# Side-chain choices in a minibinder against dihydroorotate dehydrogenase

The target was dihydroorotate dehydrogenase from Alphaproteobacteria.

Target sequence: MKLVFKICLYSEWQEAVNKGVYTGSALDLRDGFIHLSSSDQVIETAQLHFMNISDLLLVAVDPAGLDIRYEESRNGQMFPHLFSDLPVSAAVNVQPISMDADGVPIITADMLAAASA

Starting binder sequence: MARLSFRERRAIFLEAYEEAVEILRENPGITPERFEEVARAVWERHGQPFTGSAQLIINEVRQ

Structure prediction before any mutation:
């Protein structure tokens, strides 16, 4: 199963669990879809957009049955964009993301591999 | 509270977002902590809680 990933705030995900759906971040609502990443895109996404933000989560999502469209974005790469709310039931793994001393989010290969366990 | 569609939520959100971005651009020396206070007040005036990160907005605007 090829998972896709969402980086979000702990507080956003906590609200999503209470409501049953994750409705998107500020950037998701600005752009009109929920931004997701493949496993080989998510580390760079964290570095470019999530610097100096505490209390982040890495949410692994089973894409089956979701309205995901791959669209060209950063550097001509195809990124998964979700054109609906994200059901919490589609999340198969949730892990905290720590920052290093420079404010860079830490996402390791072990974290991505553990999401598939 | 009535369930809003994604488009409806986005329209309300964009009003607050654009106002907050304008304040951020008009105040280049604002600290992240002060901008968070501003963002919370802006969203509140639009009838919405601010549930995101002020730093996320700063990262996008000030690249």
């Amino acid at each position: 199963m090829k998972l896709v990933f969402k980086i979000c705030l702990y507080s956003e995900w906590q609200e999503a669990v209470n409501k049953g759906v994750y409705t998107g971040s500020a950037l998701d609502l600005r752009d009109g879809f929920i931004h997701l990443s493949s496993s080989d895109q998510v580390i760079e996404t964290a570095q470019l957009h999530f610097m100096n933000i505490s209390d982040l989560l890495l949410v692994a999502v089973d894409p089956a049955g979701l309205d995901i469209r791959y669209e060209e974005s950063r550097n001509g790469q195809m990124f998964p964009h979700l054109f609906s709310d994200l059901p919490v039931s589609a999340a198969v793994n949730v892990q905290p993301i720590s920052m290093d001393a420079d404010g860079v989010p830490i996402i390791t290969a072990d974290m991505l591999a553990a999401a598939s366990a | 509270m009535a369930r809003l569609s994604f488009r409806e939520r986005r329209a309300i959100f964009l009003e607050a977002y654009e106002e907050a971005v304008e304040i951020l651009r008009e105040n280049p020396g604002i600290t992240p902590e002060r901008f968070e206070e501003v963002a919370r007040a802006v969203w509140e005036r639009h009838g919405q809680p601010f549930t995101g990160s002020a730093q996320l907005i700063i990262n996008e605007v000030r690249q």

Every structure and binding outcome here was computed rather than measured.

## Helix 1, helix 3 and the loop at position 51

With F13Y+Q55N in place, predicted binding was weaker than for the starting design, which remained the incumbent. Binder F13, on helix 1, had rested against target A26 and L29, and binder Q55, on helix 3, against target N52 and I53. The mutant could not be placed reliably, so the effects of the added hydroxyl and the shorter amide remained unclear.

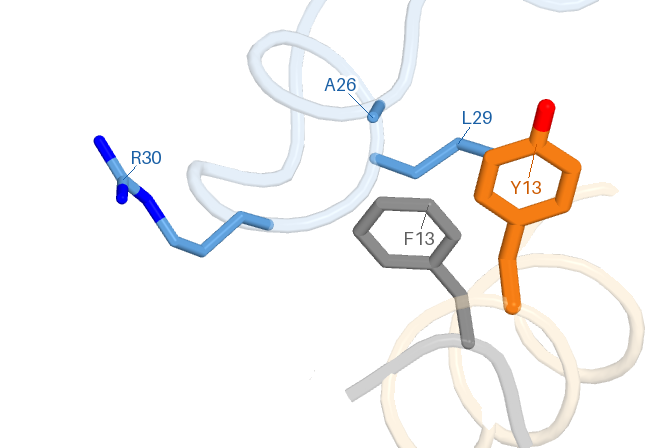
F13Y, with the old side chain in gray, the new one in orange, and target A26, L29 and R30 in blue. Here and below, any dashes link polar atoms that lie close in one sampled model; some don't hold up in repeat predictions, and the text doesn't count them.

The T51K mutant was predicted to bind better, and became the incumbent. The binder's loop threonine had only grazed target L9, S11, E12 and E15, whereas the longer lysine formed a salt bridge with E15. That pairing probably outweighed the like charge of nearby target K19 and the loss of packing between binder R9 and target T23.

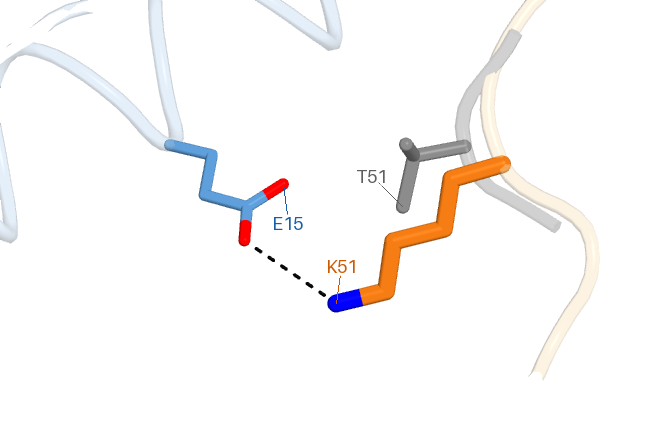
T51K beside target E15.

The F6Y+L14F+E60Q mutant engaged the target far less strongly in the prediction than the incumbent did. Binder F6 had lain against target L29 and G32, and binder L14 against target R30. Binder E60 had touched target L27, hydrogen-bonded to H49 and formed a salt bridge with R30. Glutamine cannot keep that charge pair, but with three mutations and no dependable pose, the cause stayed open.

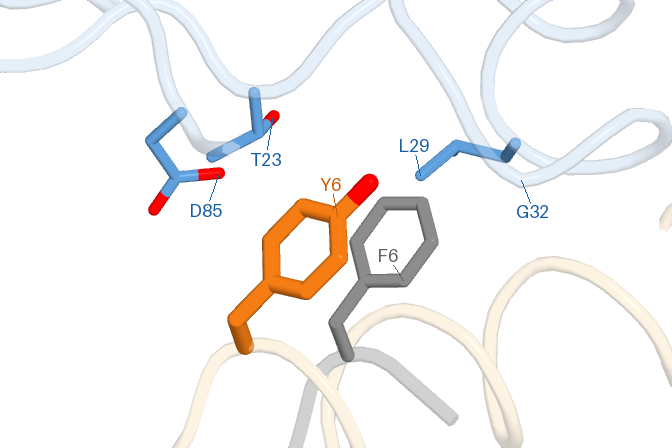
F6Y with target T23, L29, G32 and D85.

The L56Y mutant was expected to bind about as tightly as the incumbent, and was not kept. Binder L56 had nestled among target L27, F50 and I53; the tyrosine met target A26 and L27 in a shifted pose. Binder F6 and R9 gained packing with target S84 and T23, respectively, and binder K51 exchanged its salt bridge for a hydrogen bond to the target G24 backbone. Target R30 lost its packing with binder L14 and its hydrogen bond with binder Y17. Gains and losses apparently cancelled.

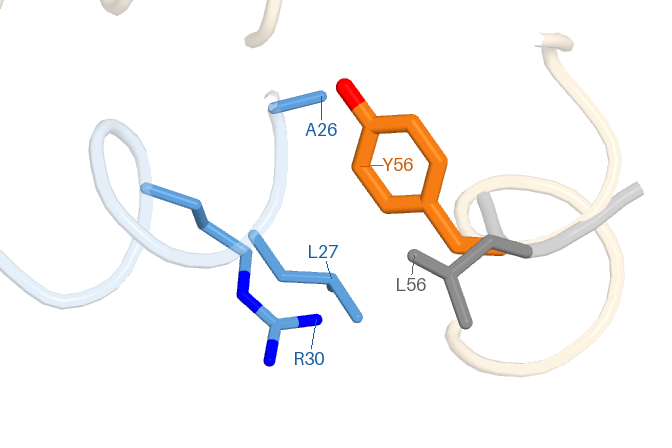
L56Y with target A26, L27 and R30, the old binder laid onto the new pose.

With F13N+S53D+N59R in place, computed binding was far weaker than for the incumbent. Binder F13 had covered target A26, L29 and R30, binder S53 had touched target L9, and binder N59 had hydrogen-bonded to the backbone of target H49 and M51. No trustworthy pose emerged. Removing a ring, setting a charge beside a leucine and replacing a backbone-binding amide were all plausible costs.

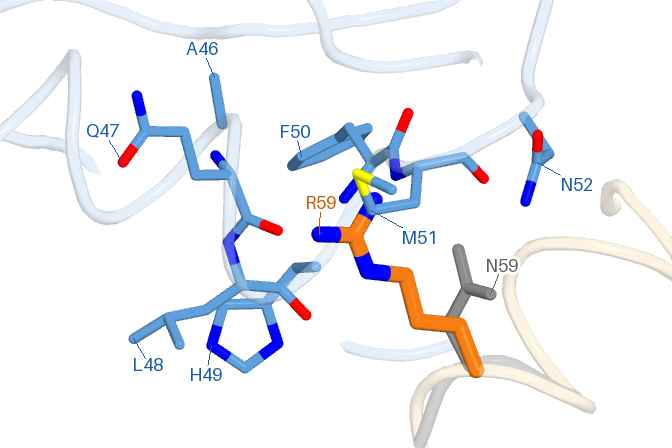
N59R laid onto the earlier design's pose, with target L48, H49, F50 and M51.

The N59W mutant was predicted to bind far worse. It had no reliable pose either, but this time one mutation was responsible. Asparagine's compact amide can both donate and accept hydrogen bonds, which suited the backbone of target H49 and M51. A bulky indole probably could not reproduce that arrangement.

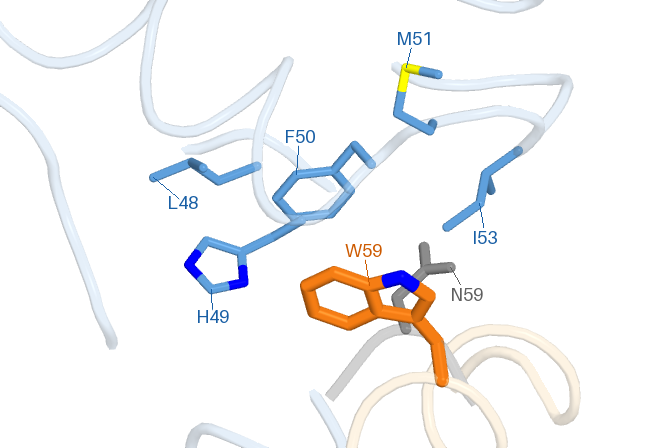
N59W with target L48, H49, F50, M51 and I53.

## Around target L29, E15 and I53

The R10S+P49E+Q63I mutant engaged the target far more strongly in the model than the incumbent did, and all three mutations were carried forward. Binder R10 had hydrogen-bonded to the backbone of target L29 and R30 and leaned on L29 and G32; serine kept only the L29 interactions. Binder position 49 made no lasting contact before or after, and binder I63 merely brushed target L48 and H49. Elsewhere, binder R9 gained a hydrogen bond to the target T23 backbone, while binder F13 left target R30. These modest changes did not explain so large a gain.

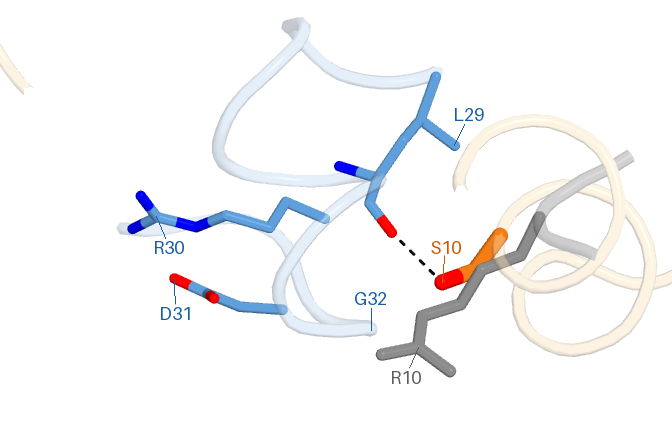
R10S with target L29, R30, D31 and G32.

The L14A+K51R+Q55F mutant was expected to bind far less tightly than the incumbent. Binder A14 scarcely reached target R30, against which the leucine had packed. Binder R51 kept the salt bridge to target E15, and binder F55 still lay on target N52 and I53. Contacts appeared elsewhere, but binder R9 lost its bond to target T23 and binder S53 left target L9. Poorer cover for target R30 may have contributed, though no mutation was isolated.

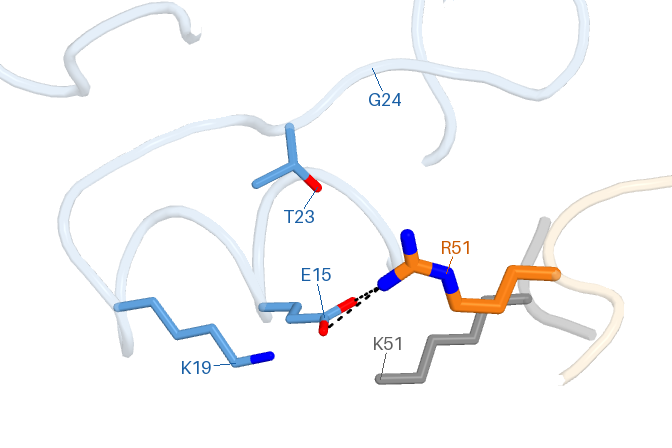
K51R with target E15, K19, T23 and G24.

With L56Y placed in the current incumbent, predicted binding was far weaker. The tyrosine retained leucine's contacts with target L27, F50 and I53, added L9 and S25, and hydrogen-bonded to target E12, while binder S53 lost its contact with target L9. The contacts alone did not explain the drop, although the larger ring may have crowded the site. The same mutation had been neutral in an earlier background, where the pose shifted.

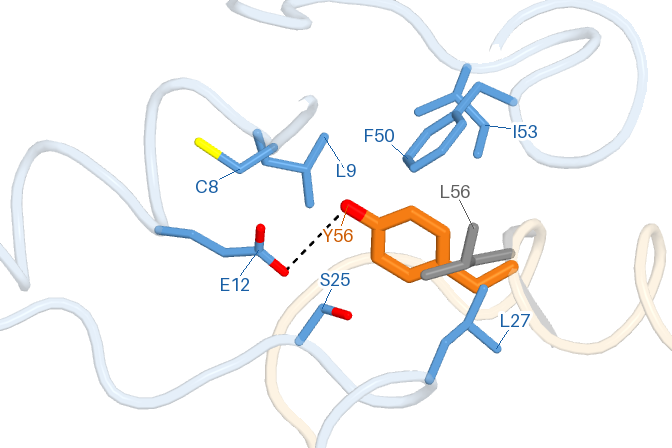
L56Y with target L9, E12, S25, L27, F50 and I53.

The L14E+Y17S+K51Y mutant was computed to bind far worse. Binder L14 and Y17 had both pressed against target R30, with Y17 also hydrogen-bonding to it, and binder K51 had paired with target E15. The mutations removed bulk from the first site and a complementary charge from the second. Either could have mattered, but there was no credible pose to inspect.

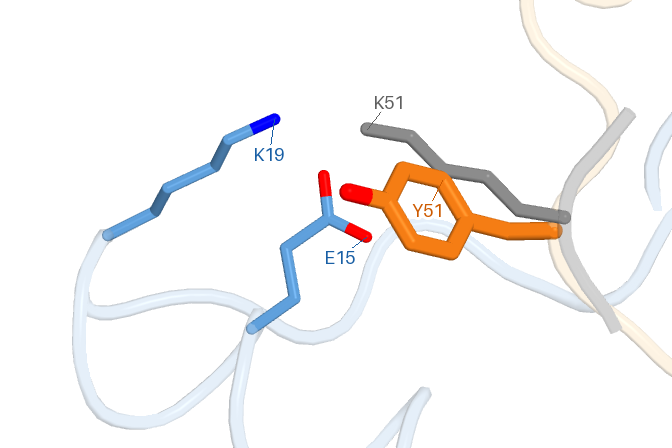
K51Y with target E15 and K19.

## The target segment from G24 to I34

The F6H mutant engaged the target far less strongly in the prediction than the incumbent did. Binder F6 had spread across target D28, L29, G32, F33 and I34, whereas histidine reached only G32 and F33. Binder R9 also lost its hydrogen bond to target T23. The smaller, more polar ring probably made a poorer cover for this largely nonpolar patch.

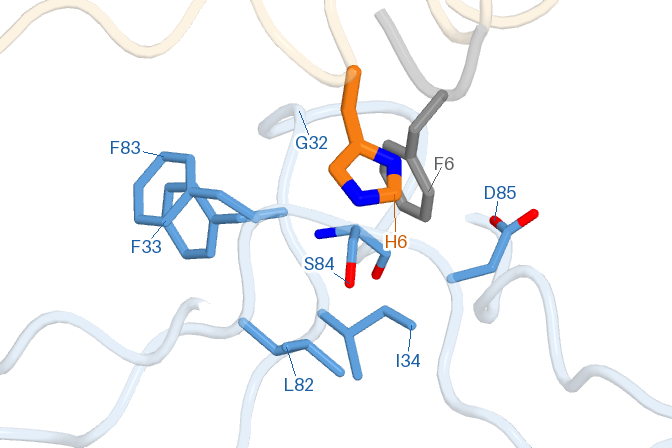
F6H with target G32, F33, I34 and L82 through D85.

The F13H+S53A mutant was predicted to bind more tightly than the incumbent, and replaced it. Binder H13 lay against target L29 and R30 instead of A26 and L29. Binder A53 kept target L9 and added target I53, aliphatic neighbours that plausibly suited a methyl group. Binder S10 gained a hydrogen bond to the target R30 backbone, and binder Y17 and W43 reached target L27 and A26, respectively. In exchange, binder F6 lost target D28 and I34, and binder R9 lost its bond to target T23. Neither mutation could be credited alone.

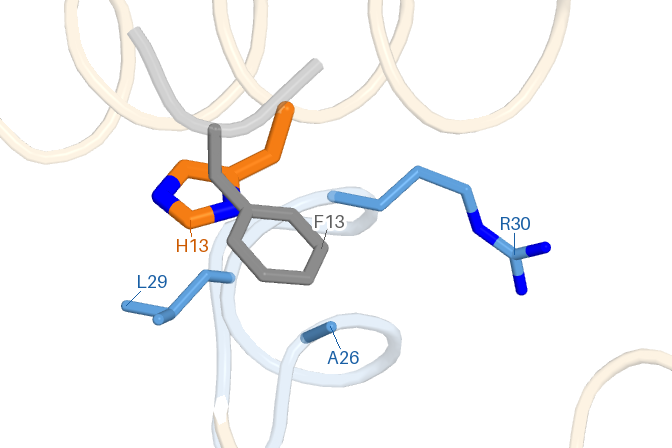
F13H with target A26, L29 and R30.

With K51F+L56N in place, modelled binding was weaker than for the incumbent. Binder F51 preserved the contact with target S25 and a main-chain hydrogen bond to A26, but gave up the E15 salt bridge and the L29 packing. Binder N56 hydrogen-bonded to the target H49 backbone and still touched target F50, but no longer target I53. The new polar contacts apparently did not repay the lost charge pair and nonpolar packing.

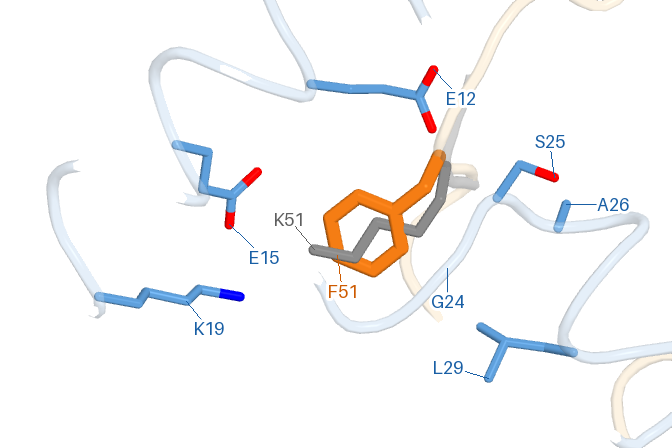
K51F with target E15, K19, S25, A26 and L29.

The W43F+K51S+I63R mutant was predicted to bind far worse. On helix 2, binder F43 lost the contact that tryptophan had made with target A26, and binder F50 lost A26 too. Binder S51 hydrogen-bonded to the target G24 backbone but had no salt bridge to E15, while binder R63 only skimmed target L48. Binder L14 also left target R30. Thinner packing and the missing charge were both likely contributors.

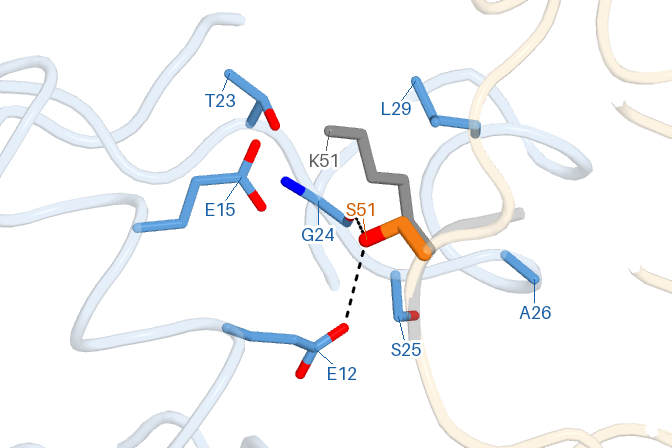
K51S with target E15, G24, S25, A26 and L29.

## Binder positions near target R30 and G32

The F6M mutant engaged the target about as strongly in the model as the incumbent did, so F6 stayed. In this background, binder F6 touched only target G32; methionine kept that contact and added target F83. Taken with the histidine result, this suggested that nonpolar character mattered more here than a ring.

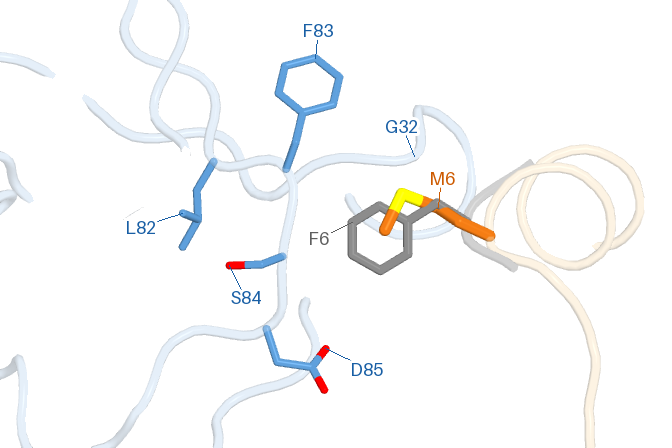
F6M with target G32 and L82 through D85.

The S10R+H13S+A53I mutant was expected to bind less tightly than the incumbent. Binder R10 kept serine's hydrogen bond to the target R30 backbone, bonded to the D31 backbone as well, and lay along R30, D31 and G32. At binder positions 13 and 53, the new side chains retained the same partners. The contacts did not account for the decline, although a smaller residue at 13 or a bulkier one at 53 might have fitted less well.

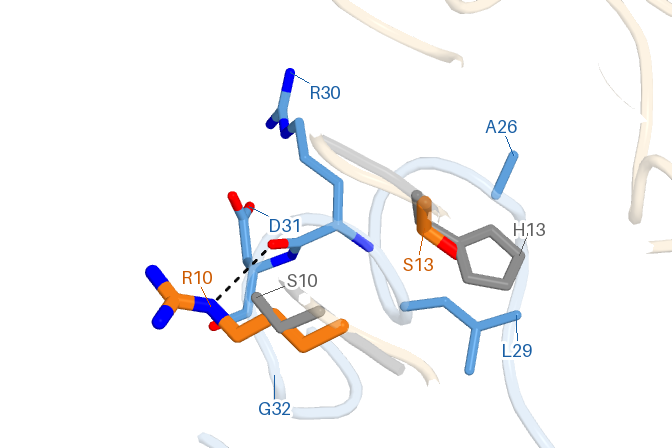
S10R and H13S with target A26, L29, R30, D31 and G32.

With S10Y+Q55W+E60Q in place, predicted binding was weaker than for the incumbent. Binder Y10 rested on target R30 and D31 without serine's hydrogen bond, and binder W55 kept target N52 and I53. Binder Q60 touched target L27 but could not form the R30 salt bridge. Binder H13 also left target R30, and binder A53 left target L9. The losses clustered around target R30, suggesting that a looser hold on this arginine was part of the cost.

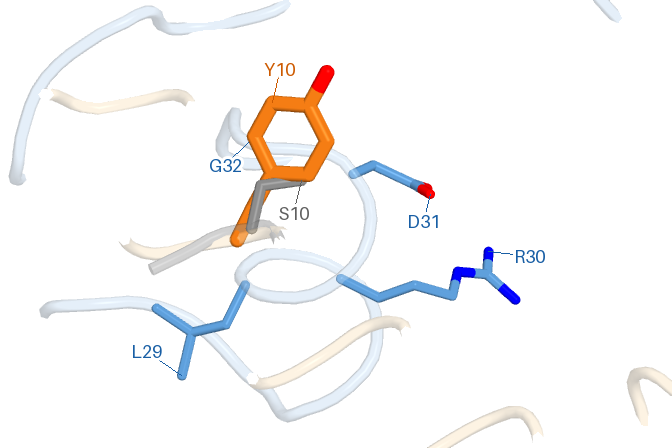
S10Y with target L29, R30, D31 and G32.

## The interface as a whole

The best design carried R10S+F13H+P49E+T51K+S53A+Q63I. It was predicted to bind far better than the starting design, and its interface was modelled with confidence.

Final binder sequence: MARLSFRERSAIHLEAYEEAVEILRENPGITPERFEEVARAVWERHGQEFKGAAQLIINEVRI

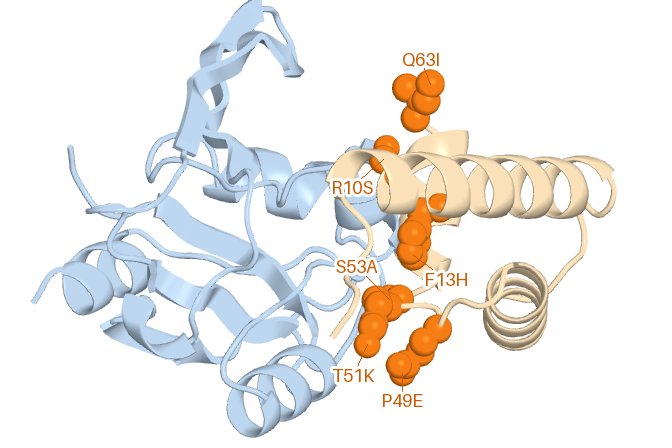
The final complex, with the target in pale blue, the binder in pale orange and the side chains that differ from the start as orange spheres.

The predictions favored lysine at binder position 51, opposite target E15; T51K was the only improvement traced to a single mutation. They also favored surrounding target R30, with binder S10 bonding to its backbone, H13 and L14 packing against it, Y17 supplying a ring and a hydrogen bond, and E60 supplying a negative charge. Support for that cluster came from combined mutations, as did support for a large ring at binder position 43, over target A26, and a small alanine at 53, between target L9 and I53.

On binder helix 3, the predictions favored asparagine at 59 for the backbone of target H49 and M51, and leucine at 56 against target F50 and I53, with glutamine retained at 55. Binder position 6 appeared to need a sizeable nonpolar side chain, either phenylalanine or methionine. Binder E49 and I63 arrived with a large predicted gain but had no demonstrated role of their own.

The clearest choices to avoid in the binder were histidine at 6 and tryptophan at 59, along with tyrosine at 56, which was neutral at best. Every mutant that removed the charge of binder K51 or E60 was also predicted to bind worse, though always in the company of other mutations.